The target is the mini-circle protein from the Terrabacteria group, or possibly one domain of it, and the binder is a nanobody.

Target sequence: MPATVGELHDPRRVEPGFDDGERAMLEGWLDYHRTTLLLKVEGLTEEQLTTRPIATSLLSLRGLVRHMADVEAWWFRKQLLGEDGWAPRFWDPETPDADFLIDAPVGFADDLATWQSAIDASRRAIDGRELTWARQPGAPTIRWVLAHMIEEYARHNGHADLLRELIDGTVGS

Starting nanobody: QLQLVESGGGLVQAGGSMRLSCAASRNVIKVPVGWHRQAPGKQRELVAKIREFKTYYADSVKGRFTISRDNTKNTVYLQMNSLKVEDTAVYYCAADVDSEFVEYWGQGTQVTVSS

The predicted pose of the binder on its target:
Amino acid sequence: MPATVGELHDPRRVEPGFDDGERAMLEGWLDYHRTTLLLKVEGLTEEQLTTRPIATSLLSLRGLVRHMADVEAWWFRKQLLGEDGWAPRFWDPETPDADFLIDAPVGFADDLATWQSAIDASRRAIDGRELTWARQPGAPTIRWVLAHMIEEYARHNGHADLLRELIDGTVGS
Amino acid sequence: QLQLVESGGGLVQAGGSMRLSCAASRNVIKVPVGWHRQAPGKQRELVAKIREFKTYYADSVKGRFTISRDNTKNTVYLQMNSLKVEDTAVYYCAADVDSEFVEYWGQGTQVTVSS
């Protein structure tokens, strides 16, 4: 067992304050986890990012970035805003787990840019709207989407922690 | 790979009743399934939605329309009572499959309410 697992400290990653209001707290934890995934993929080669270190799993760090790009857009653009004509960028209904099956003609930099663009669109989707806002009855509220996105990222960042450790020995949450 | 097939539409007099059916090709109990409608020249609007045991209705149909599900037949129903001419539209069944990032749609069924 490592002597310490520790916590990464990077000025780009900031925890919400203990006394922040609900909106700031939810957005802050979501941004904390967005930044965590970014930190877990930095400093690696294309080959390392695409490596599937767990023999029984399709998970790779690059695959997680691709997956989270589609998750961002699905929840904020499609489910929250009801955007017509939206389709996932990496997932494909004719290819199971297509977001994790990486034989793409473009490299990781384009996947990263797609994910960052999805994050920007997610922020615009909720700007100027209250946490209780939903586009219609039965659609998720902004509060619900933010909480669910924190859950999605926290689970996948746990995956990213282990993947990164297996790739180059880097530890820390 | 989810197919949705609507049935039960047609012509009905104002004040009458009609039941629409949406047959799904597989189990949709945990999948949000909704009925939408689109009148000529208007935007498509959600009419009713069901997810597990929770139901939601547009204000324009509350008290008149009821959404329900028979999980043994993988079928979602829209019971429409006290129909108005304004309910005339093509009615579509749709299912949001979150794990696939796909919203599946049926082909639609015409409902025409005559005065």

The site combines target helix residues, including H67, D70, V71, W74, W75, K78 and W144, with loops carrying W86, P88, W91, E94 and Q136 to G138. Numbering runs sequentially along each chain and follows no antibody scheme. All structures and outcomes here are computed predictions, and none comes from an assay.

Is F101->M, in the nanobody's CDR3, positive, negative or null for predicted affinity? Negative, most likely. A flexible thioether replaces an aromatic ring, but neither this design nor the starting nanobody can be placed reliably on the target, so contacts cannot explain the drop. The start remains the running best.

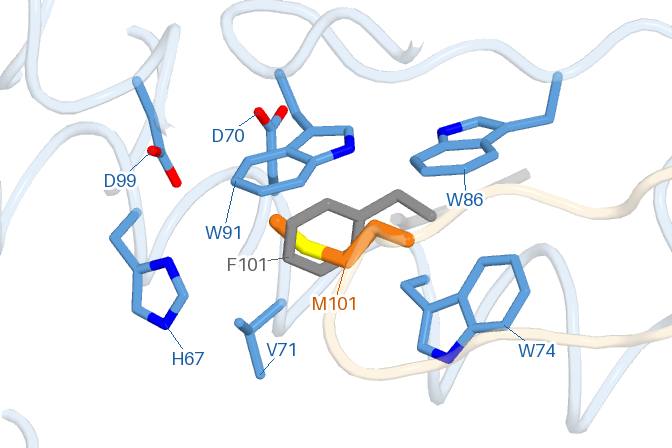
F101->M is shown with the old side chain gray, the new one orange, and target residues, including H67, W74 and W91, blue. These views use one predicted model apiece and draw its polar contacts as dashes; the text follows the consensus of the predictions, so the two can differ.

Would F101->K disrupt binding to the target? No, predicted binding looks undisturbed. Lysine brings a positive charge but finds no consistent partner on the target. A tie with so uncertain a starting pose says little about this position, and the mutation is not kept.

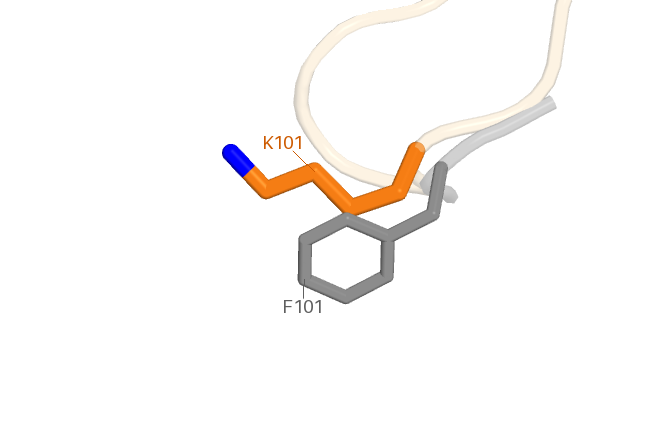
F101->K is shown with the two nanobodies superimposed.

Which binds more strongly, the running best or a design with K49->T and E103->D? The running best is predicted to. The pair removes a positive charge from CDR2 and shortens an acidic side chain in CDR3. Neither pose is dependable, and the two effects cannot be separated.

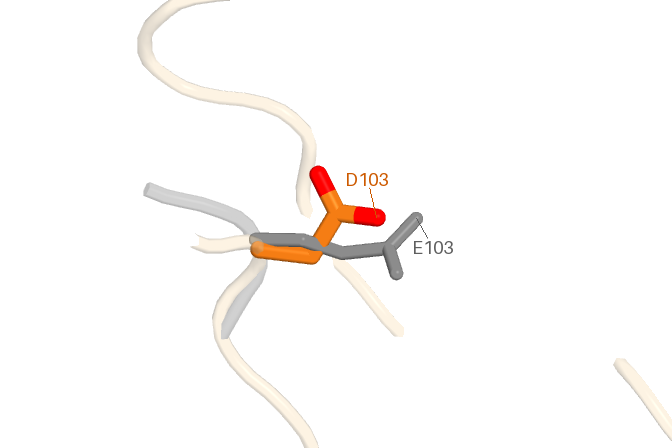
E103->D is shown with the two nanobodies superimposed.

Can I order Y56->R with E100->Q without worrying about losing binding? No, binding is expected to drop. Trading a CDR2 ring for arginine and neutralizing a CDR3 acid both make the nanobody more positive, but with its placement still unresolved, the cause is unknown.

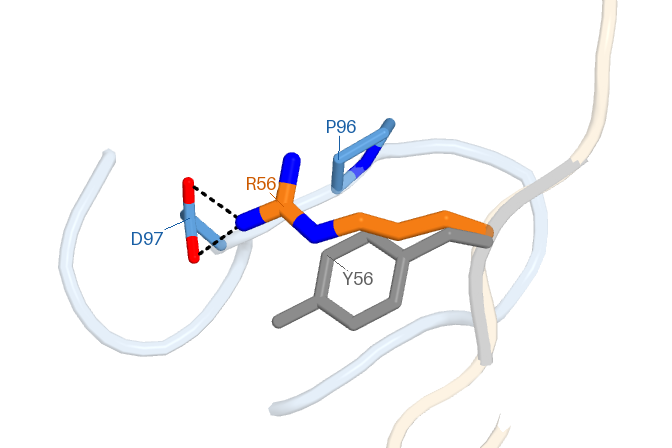
Y56->R is shown in an overlay beside target P96 and D97.

Do S99->G and F101->L bring about stronger binding than that of the running best? No; modelled binding is about the same. CDR3 gains backbone freedom and swaps a ring for a branched hydrocarbon, yet still settles into no clear pose. The starting sequence stays.

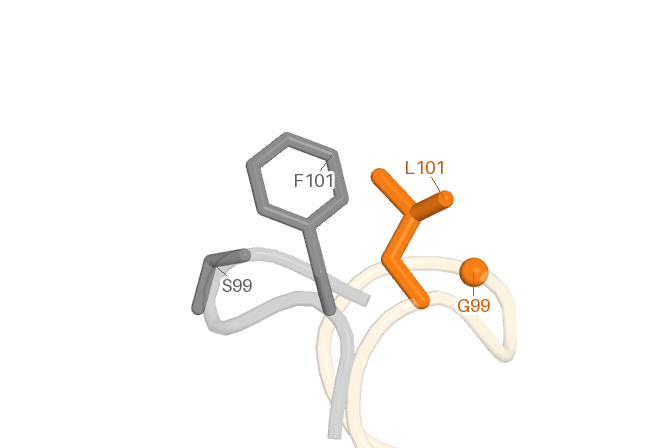
S99->G and F101->L are shown with the two nanobodies superimposed.

Would you keep the D98->S design or drop it? Keep it; predicted binding improves. The nanobody now adopts a definite pose, in which S98 of CDR3 hydrogen-bonds to target W74 and rests against both W74 and W75. A small neutral hydroxyl plausibly suits these tryptophans better than a carboxylate, which is costly to strip of water. This becomes the running best.

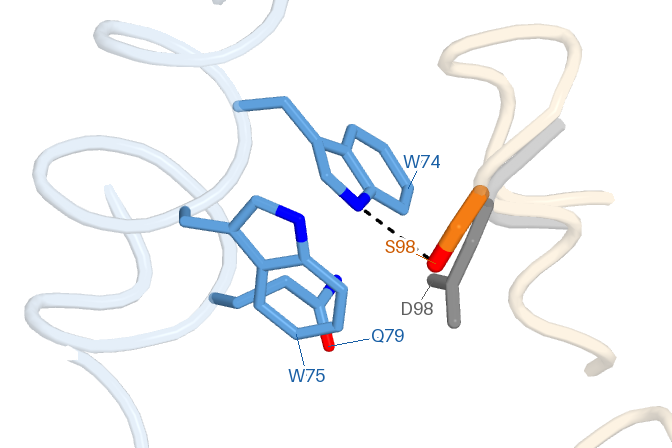
D98->S is shown with target W74, W75 and Q79.

How would you rate S99->D for predicted affinity: positive, negative or null? Strongly negative, most likely. Nanobody S99 only grazes target W91, yet with aspartate there the pose becomes unreliable. So light a contact hardly explains the loss; more probably, a new charge is unwelcome beside this aromatic surface.

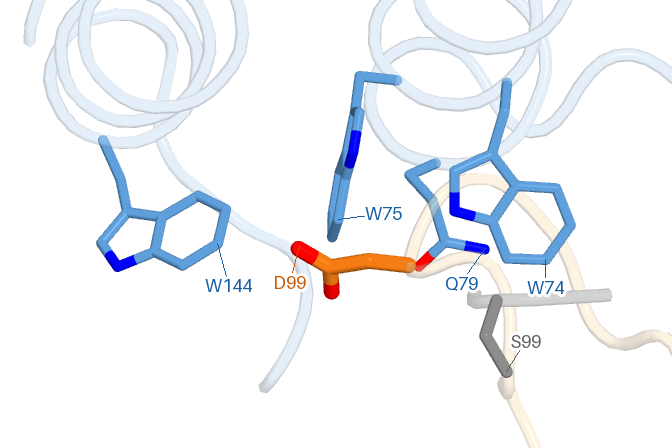
S99->D is shown in an overlay with target W74, W75, Q79 and W144.

Would F53->E together with V102->A disrupt binding? No, the pair enhances computed binding. Position 53, in CDR2, has no lasting target contact before or after. In CDR3, V102 lies against target W91, whereas the smaller A102 just brushes W74. Less bulk may let the loop seat better, but the contacts offer no clear explanation, and neither mutation is tested alone. Both carry forward.

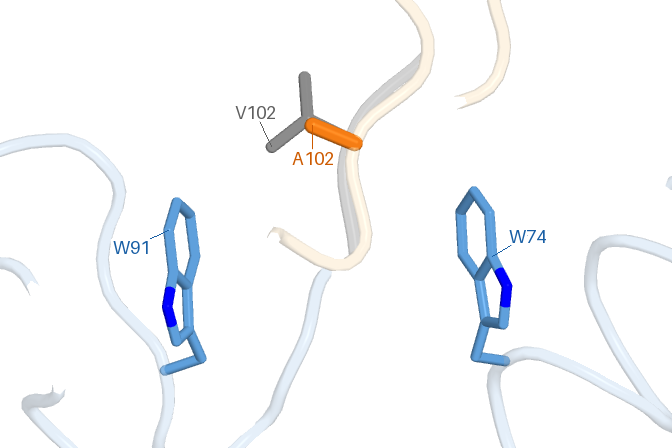
V102->A is shown with target W74 and W91.

Ranked against the running best, does E52->G bind more strongly or more weakly? Neither; the predictions look equivalent. This CDR2 position does not engage the target as either glutamate or glycine, which fits the lack of effect. E52 stays.

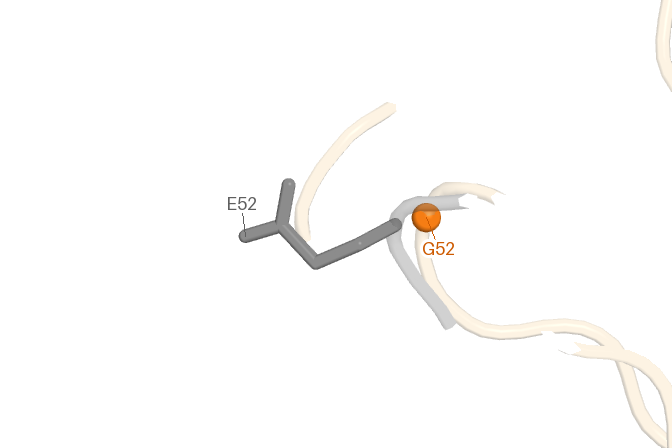
E52->G is shown in close-up.

Is it safe to order Y56->S with S98->A if I want to preserve binding? No, modelled binding falls. The nanobody's Y56 ring lies against target P137 and G138, which serine scarcely reaches. A98 still meets target W74 but has no hydroxyl, and the hydrogen bond disappears. Either loss could matter, and both mutations are left behind.

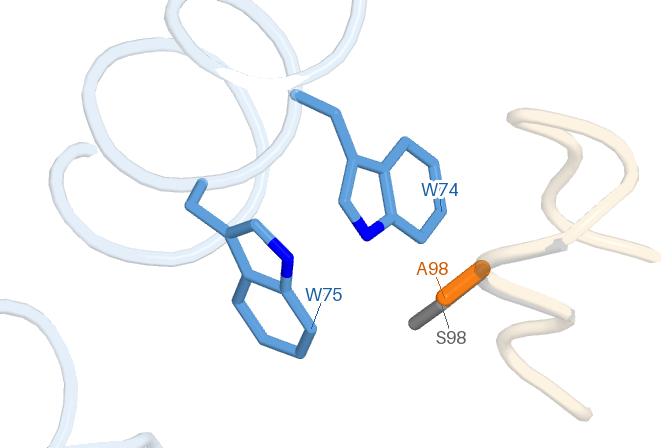
S98->A is shown with target W74 and W75.

Does combining S98->V with F101->W strengthen binding? No, predicted binding weakens sharply, and no trustworthy pose remains. In the running best, F101 nestles among target H67, D70, V71, W74, W86, P88 and W91. Tryptophan may be too large for that pocket, while valine cannot supply serine's side-chain hydrogen bond to W74. Their shares of the damage are unknown.

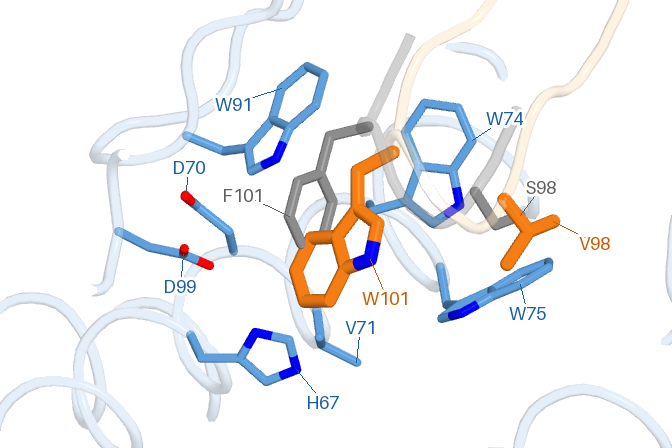
S98->V and F101->W are shown with target residues including H67, V71, W74, W75 and W91.

Would you keep or drop a design with Y57->V and S98->I? Drop it; computed binding suffers badly, and the pose becomes uncertain. Y57, in CDR2, only skims target P137, whereas S98 hydrogen-bonds to W74. Isoleucine, like valine, puts branched, nonpolar bulk where that hydroxyl sits. This suggests that position 98 needs to stay small and polar, although the loss of Y57 may contribute.

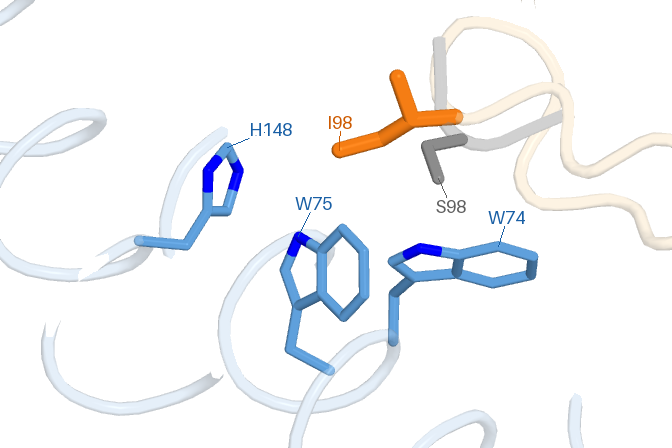
S98->I is shown with target W74, W75 and H148.

Is Y56->L with F101->H positive, negative or null for expected affinity? Negative, most likely, and by a wide margin. The nanobody can no longer be placed with confidence. Leucine lacks the flat face that Y56 offers target P137 and G138, and histidine is smaller and more polar than the phenylalanine in the tryptophan-lined pocket. Poorer packing at either spot could be responsible.

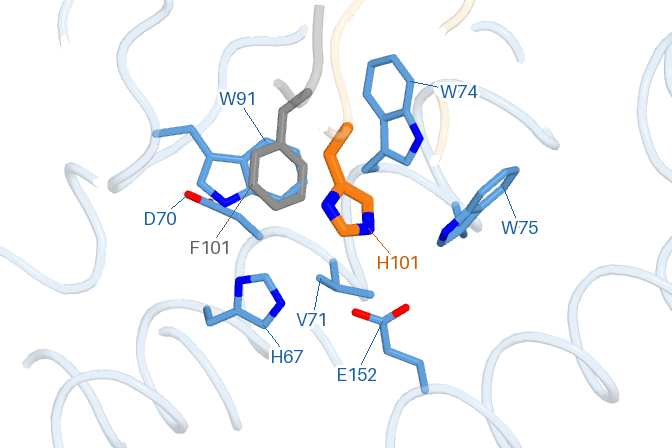
F101->H is shown with target residues including H67, D70, W74 and W91.

Would R51->K plus A58->G interfere with binding? No, they are predicted to enhance it. Both lie in CDR2. Lysine keeps arginine's positive charge and its glancing contact with target W144, while position 58 has no regular partner in either form. The contacts do not explain the gain, though a subtle change in loop shape might. Both mutations join the running best.

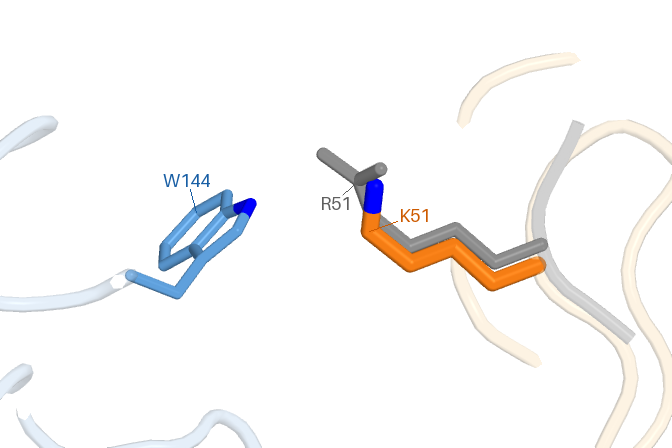
R51->K is shown with target W144.

Which binds the target more strongly, the Y57->M design or the running best? The running best, according to the prediction. Methionine skims target P137 much as tyrosine does, but nanobody framework residue L46 loses its packing against that proline. The tyrosine may therefore help position the nanobody against this target loop, and it is retained.

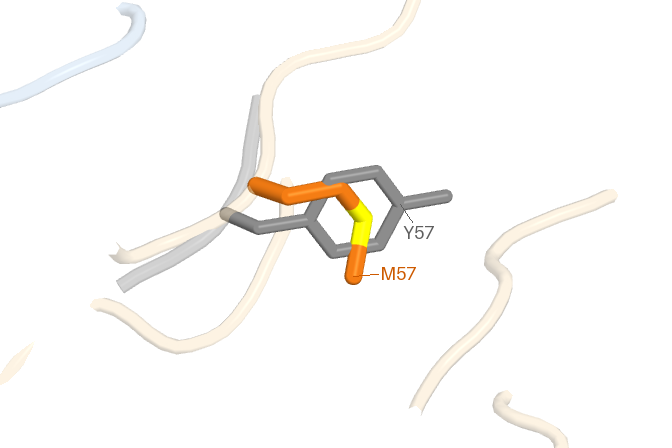
Y57->M is shown in close-up.

The best design overall carries R51->K, F53->E, A58->G, D98->S and V102->A. It is predicted to bind far better than the start, with moderate confidence in its interface.

Final nanobody: QLQLVESGGGLVQAGGSMRLSCAASRNVIKVPVGWHRQAPGKQRELVAKIKEEKTYYGDSVKGRFTISRDNTKNTVYLQMNSLKVEDTAVYYCAADVSSEFAEYWGQGTQVTVSS

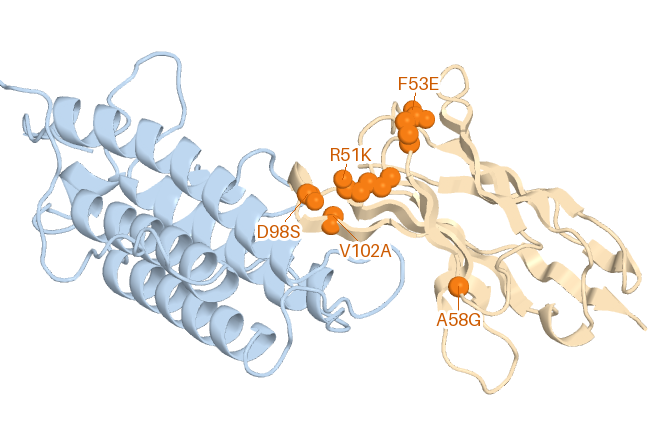
The whole final complex is shown with the target pale blue, the nanobody pale orange, and side chains that differ from the start as orange spheres.

Against this target, the predictions favor a CDR3 that fits the tryptophan-rich surface: phenylalanine at 101 for the pocket around target V71, W74, W86 and W91, and a small hydrogen-bonding serine at 98 beside W74 and W75. Only the serine is shown to bring a gain by itself. Around them, nanobody D96 meets target W74, E100 meets W91, E103 forms a salt bridge with K78, and Q1 hydrogen-bonds to E94. A second patch sets nanobody L46, K49 and Y56 against the target's Q136 to G138 loop, where tyrosines at nanobody positions 56 and 57 appear preferable.

The predictions argue against aspartate at 98 or 99 and methionine at 57. Less firmly, because the evidence comes from paired mutations, they also disfavor branched hydrophobic residues at 98, tryptophan or histidine at 101, and losing the ring at 56.